# Mutants of a minibinder against a calpain-like protein

The target is a putative calpain-like protein from Trypanosomatidae.

Target sequence: MGCGGSKTSTVEFINGQPTVQGDEIVKGFNEGNGLLFRIVKTRAGRWAYYNDTLDYDMHVKVTFSEDCRIKALGQTRLEKLESGESVATVVVKPCATELFIEGHVNGYKAKMDAIPITDGDRQ

Starting binder: MSLEEAVRLAKRFALLSVEERDGDLIRRSEPEVYRDGDYWIYVRIVVRRRGRRWHLEEEVRRVRASQ

Predicted complex (target, then binder):
Amino acid sequence: MGCGGSKTSTVEFINGQPTVQGDEIVKGFNEGNGLLFRIVKTRAGRWAYYNDTLDYDMHVKVTFSEDCRIKALGQTRLEKLESGESVATVVVKPCATELFIEGHVNGYKAKMDAIPITDGDRQ
Amino acid sequence: MSLEEAVRLAKRFALLSVEERDGDLIRRSEPEVYRDGDYWIYVRIVVRRRGRRWHLEEEVRRVRASQ
Repeated sequence: MGCGGSKTSTVEFINGQPTVQGDEIVKGFNEGNGLLFRIVKTRAGRWAYYNDTLDYDMHVKVTFSEDCRIKALGQTRLEKLESGESVATVVVKPCATELFIEGHVNGYKAKMDAIPITDGDRQ
Repeated sequence: MSLEEAVRLAKRFALLSVEERDGDLIRRSEPEVYRDGDYWIYVRIVVRRRGRRWHLEEEVRRVRASQ
């Protein structure tokens, strides 16, 4: 079966594979292969995150500007502030894929933290 | 240009400074502005490592150019 319609970026995943597809993939960090990946279906405006690490929890917090029209997907928590901005959060476990949001995105401030699943006090 | 493309470019070309302070690594872009038809796309990226923890910020705004 020849399926030549998908245009996937040249991202190489080393620890697993995302469980969803997208036409745009944005690397998170400029270290390793990117560690955390945002997988986007641009027509629907759907974001998902894939954590291609074995040893980090990825804490994602995105504040969307008031002119966005979005809804939460999957395990994402979404809160609308008095300012009109919406704050979406999700934690992405090692090798997990999490659907995040869907809609029209016009601006945002995203904060992503890679937290080791073991600290110096734990084995 | 899409917001995704603008972020990708900012991460590729705009990370011009790297600082180490007490074992911390900090990379900051200059704010980048891209033209997209009737819009401007502003992008700023910060990457910080503190010990074994990584922190990434993406600030992205798309602003309609005045008519």

All structures and outcomes here were computed, and none was measured experimentally.

## 1. K11D, L25Y and R27Q

This variant was predicted to bind much worse than the starting binder, our first incumbent. Binder K11 had hydrogen-bonded to the backbone of target K27 and G28, and binder R27 had formed a salt bridge with target E31. Neither aspartate nor glutamine preserved those interactions, and the pose shifted. Position 25 stayed off the interface.

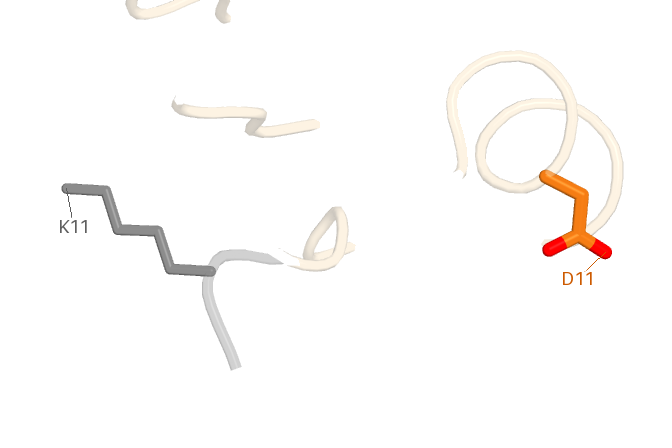
The K11D site, with the old binder superposed on the new pose, the old side chain gray, the new one orange, and no target residues (blue elsewhere) near enough to draw. Each close-up shows one of several predicted models, with close polar atoms joined by dashes; the description keeps to bonds found in a majority of the models.

## 2. W54N, L56W and E58W

The modelled complex was far weaker than the incumbent's, with no reliable pose. These residues belonged to the binder's fifth strand, which paired backbone to backbone with target A114, M112 and A110. Removing bulk at 54 while adding it at 56 and 58 may have spoiled that fit.

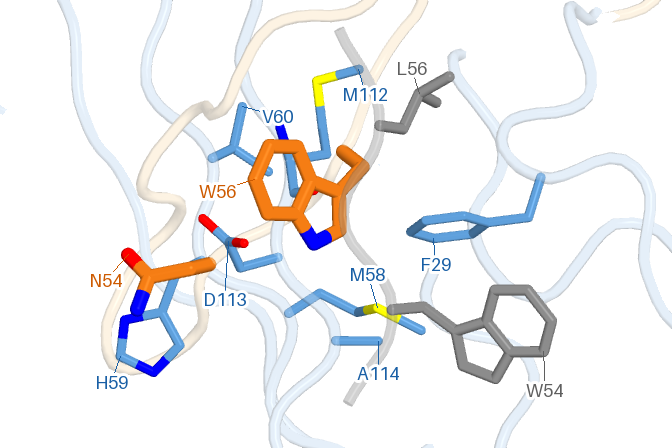
L56W and W54N superposed on the earlier pose, near target F29, M112 and A114.

## 3. K11A, R27T and V33L

Against the target, this form was predicted to perform far below the incumbent. No convincing pose emerged. Binder position 33 had made no stable contact, so I suspected the loss of the long, basic side chains that had reached target K27 to E31.

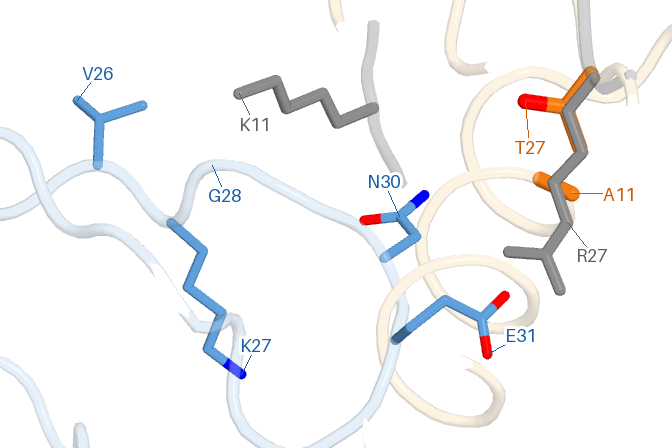
K11A and R27T superposed on the earlier pose, beside target K27, G28, N30 and E31.

## 4. L3W, V7L and R8Y

These first-helix replacements brought a large predicted loss. Binder L3 had rested on target V105, and R8 had paired with target E24. The pose moved, and none of the new residues held a contact, perhaps because the helix could not seat the extra bulk.

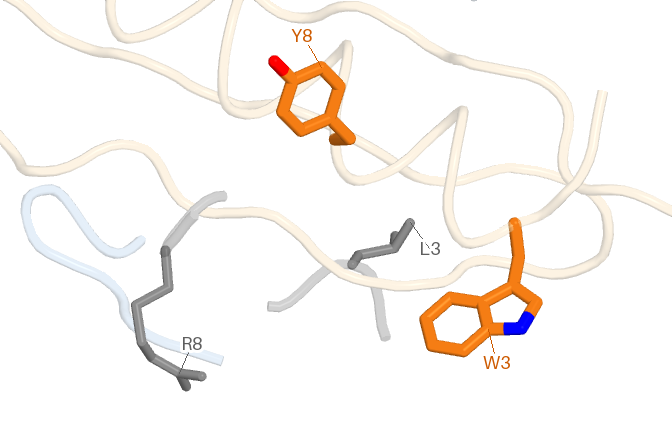
R8Y and L3W, with the old binder superposed on the new pose and no target residue within drawing range.

## 5. S2T, E4H and L25R

Predicted binding showed a gain, and this mutant became the incumbent. Binder E4 had lain against target E24, V26 and V40. Histidine kept V26 and V40, reached R38 and hydrogen-bonded to W47. Swapping an acid near E24 for a polar ring plausibly helped, though it was not tested alone. Binder T2 only grazed the target, and R25 had no lasting contact.

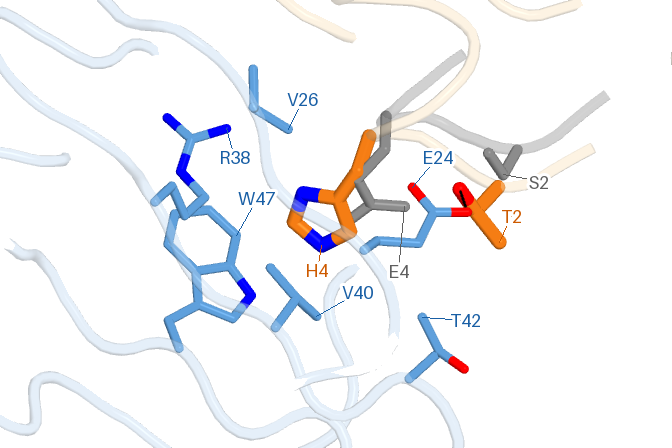
E4H and S2T among target E24, V26, R38, V40, T42 and W47.

## 6. R52Y and V60L

The variant was predicted to bind much worse and could not be placed confidently. Binder R52 had packed from a loop onto target P116, while V60 had paired with and packed against target Y108. Leucine favors strands less than valine does, but either replacement could have been responsible.

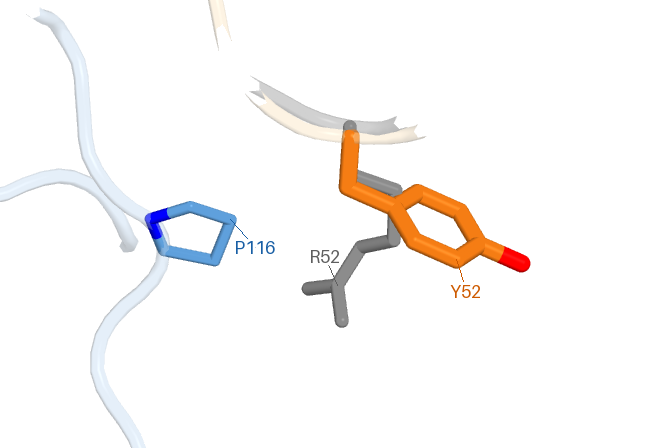
R52Y beside target P116.

## 7. H4E and L56S

This complex was computed to be less tight than the incumbent's. Restoring glutamate at binder position 4 gave up target R38 and W47. Serine at 56 kept the strand pairing and hydrogen-bonded to the backbone of target G28, but offered F29 and M112 less nonpolar surface than leucine had.

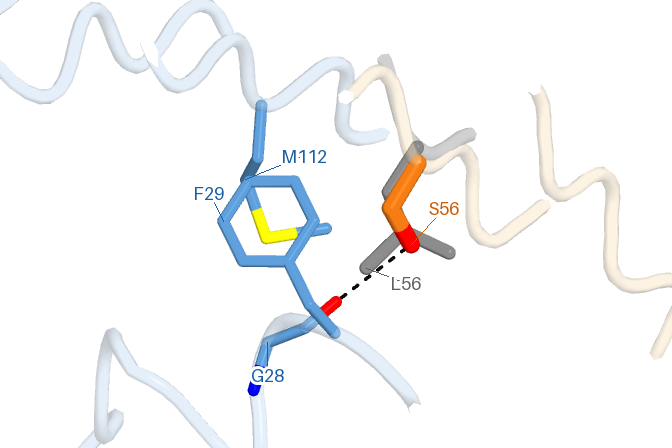
L56S with target G28, F29 and M112.

## 8. H55W, L56Q and V60I

This form fell far short of the incumbent in the prediction. Binder W55 still lay on target K111 and D113, but lacked histidine's hydrogen bond to D113. Binder Q56 hydrogen-bonded to the backbone of target G28 and N30, perhaps too little reward for placing an amide against F29 and M112. Binder I60 kept valine's contacts.

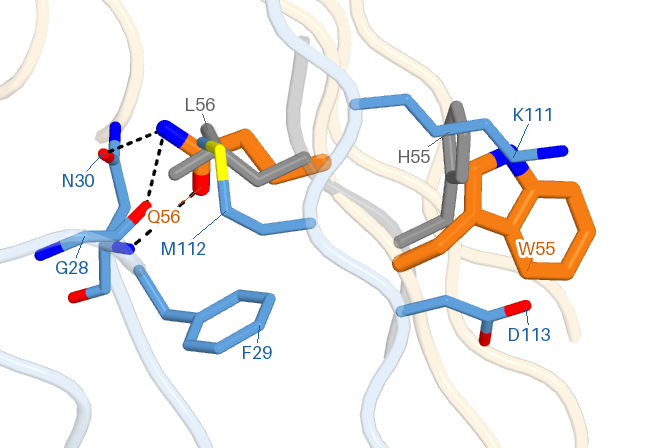
L56Q and H55W near target G28, F29, N30, K111, M112 and D113.

## 9. E58I and E59I

The computed consequence was a large loss, without a trustworthy pose. Binder E58 had formed a salt bridge with target R38 and a hydrogen bond to Y108, neither possible for an isoleucine side chain. Binder E59 had only brushed the target.

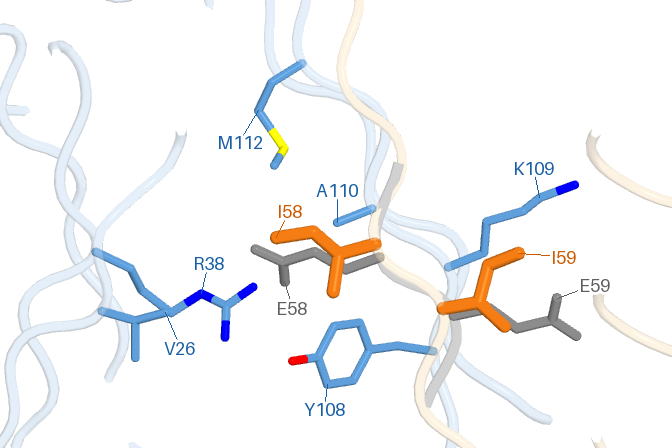
E58I and E59I near target R38, Y108, K109 and A110.

## 10. R8V, K11P and L56W

Predicted binding dropped sharply relative to the incumbent. Binder V8 still touched target V26 but could not pair with E24. Proline at 11 lost lysine's hydrogen bonds and may have distorted the helix. Binder W56 retained leucine's partners and added target N30, so its contacts revealed no obvious fault.

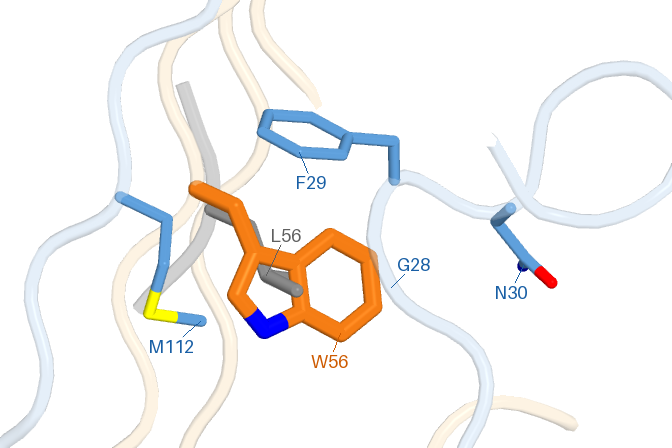
L56W against target G28, F29, N30 and M112.

## 11. K11Y, F13Y and E58I

This variant was expected to bind worse. Binder Y11 hydrogen-bonded to target G28 but no longer to K27, and position 13 remained outside the interface. Binder I58 preserved the pairing with target A110 while losing R38 and Y108, which suggested that the carboxylate mattered.

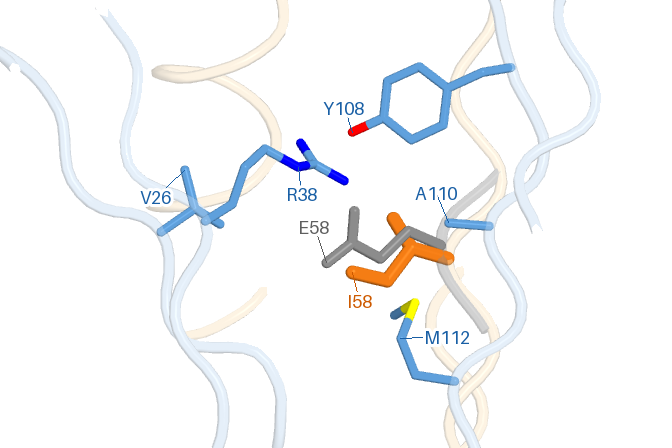
E58I among target V26, R38, Y108, A110 and M112.

## 12. L3V, E57R and E59K

The predicted complex was looser than the incumbent's. Shortening binder L3 withdrew it from target V105 and N106. Binder R57 gained a salt bridge with target D113 but sat near K111, and binder K59 lay against target K109. Positive charge probably suited those lysines poorly.

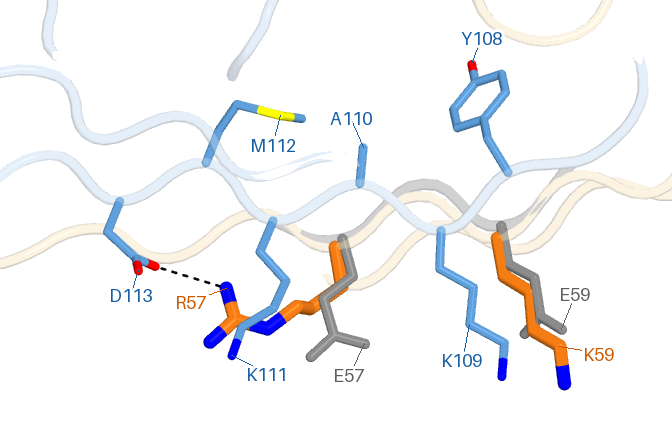
E57R and E59K beside target K109, K111 and D113.

## 13. H4D, K11R and L16Q

In the model, this form performed far worse than the incumbent. The short aspartate at binder position 4 lost histidine's packing and its hydrogen bond to target W47. Binder R11 still reached the backbone of target K27 but brought its charge near R38, a likely repulsion. Position 16 held no contact.

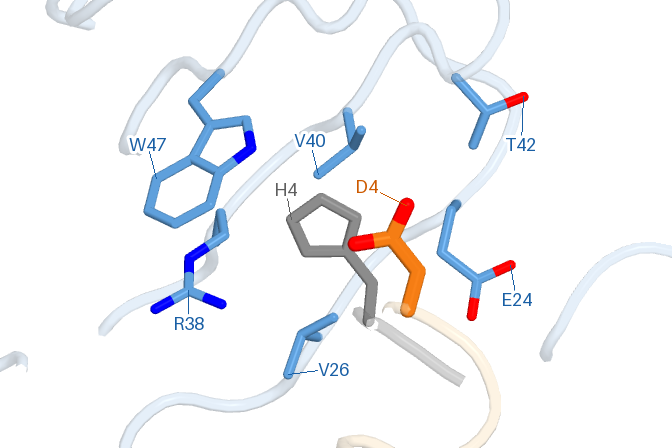
H4D near target E24, V26, R38, V40 and W47.

## 14. R27K, R53L and L56K

The result was a predicted loss. Binder R27 had no stable contact in the incumbent, and lysine added little. Binder L53 packed against target I115 and P116. Binder K56 hydrogen-bonded to the target backbone but placed a charge beside F29 and M112, possibly at a cost. The pose shifted, pulling binder L3 off target V105.

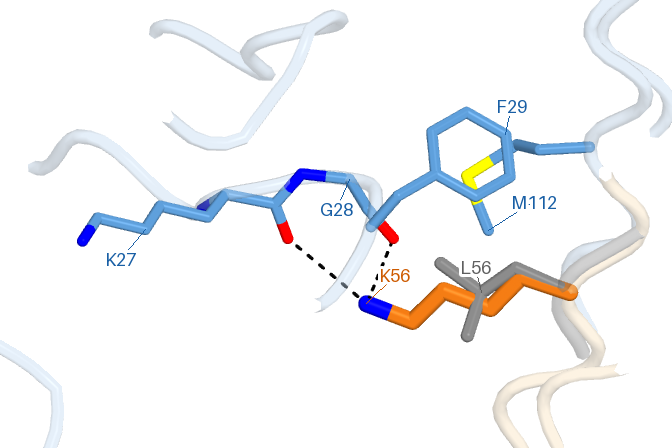
L56K with target K27, G28, F29 and M112.

## 15. V47Y and W54L

Predicted binding rose greatly, and this mutant became the incumbent. Binder V47, in the fourth strand, had made no stable contact, whereas tyrosine reached target F29 and N30. Binder L54 kept tryptophan's contacts with target F29 and E31 and the pairing with A114, which it now also packed against. The smaller leucine may have made room for the tyrosine, but their contributions were not separated.

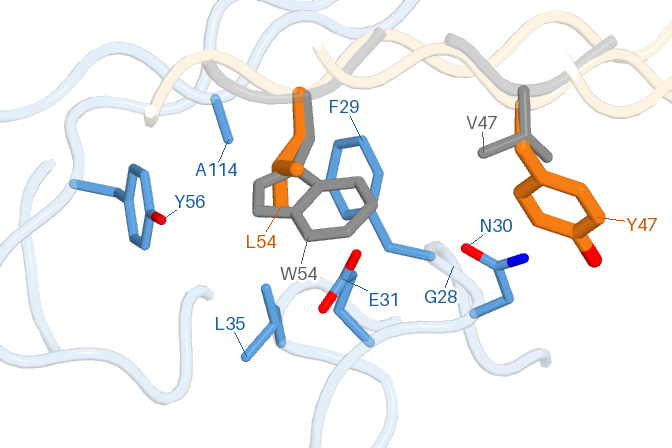
W54L and V47Y around target F29, N30, E31 and A114.

## 16. R8I and E20Y

The variant was predicted to bind much worse than the new incumbent. Binder I8 retained target V26 but lost the salt bridge with E24, and binder H4 let go of target R38. Position 20 stayed off the interface, making position 8 the likelier cause.

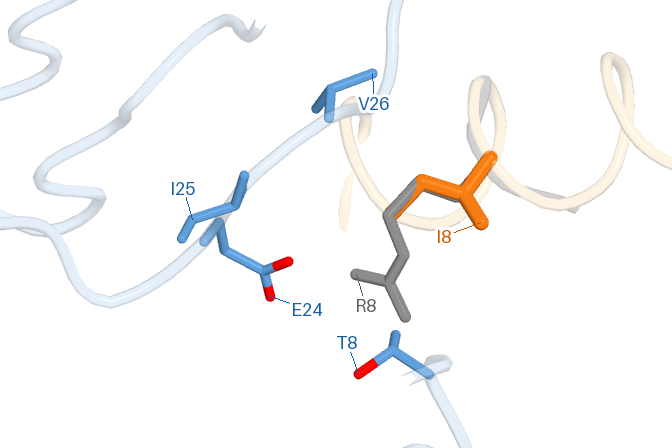
R8I beside target E24, I25 and V26.

## 17. R8K, L54D and V60I

This complex was computed to be far weaker than the incumbent's. Binder K8 and I60 preserved their predecessors' contacts, although H4 again lost target R38. Binder D54 kept the strand pairing but stopped packing against target E31 and A114. An acid beside F29 and E31 seemed the most plausible culprit.

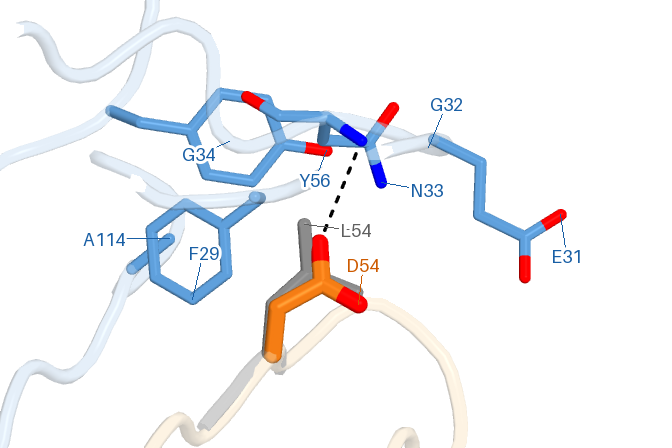
L54D near target F29, E31 and A114.

## What this target wants

The best design was mutant 15, carrying S2T, E4H, L25R, V47Y and W54L. It had a confidently modelled interface and was predicted to bind far better than the starting binder.

Final binder: MTLHEAVRLAKRFALLSVEERDGDRIRRSEPEVYRDGDYWIYVRIVYRRRGRRLHLEEEVRRVRASQ

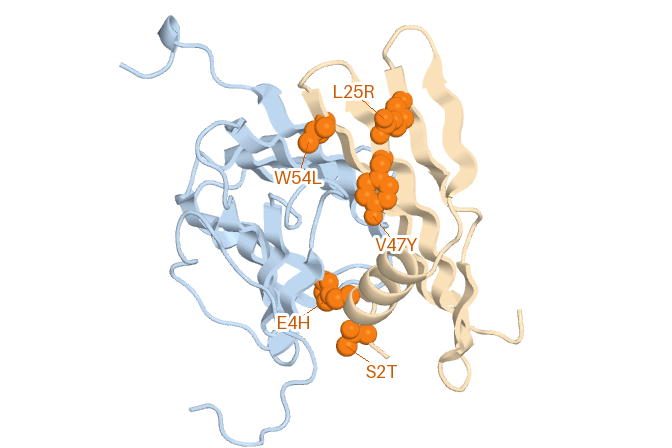
The final complex, with the target pale blue, the binder pale orange and the replaced side chains as orange spheres.

Every mutant combined replacements, so individual preferences remain inferences. The predictions favor a binder strand paired along target N106 to A114. It should carry leucines at 54 and 56 around target F29 and M112, with tyrosine at 47 alongside. Histidine at 55 suits target D113, glutamates at 57 and 58 complement target K109 and R38, and valine at 60 covers target Y108. Just ahead of the strand, binder R52 reaches target D55 and P116.

On the binder's helix, the predictions favor leucine at 3 against target V105, histidine at 4 by target V26, R38 and W47, arginine at 8 for target E24, and lysine at 11 for the backbone of target K27 and G28.

They argue against polar or charged side chains at binder 54 and 56, acids at 4, positive charge beside the target's lysines, and exchanging the charges at 8 and 58 for nonpolar groups.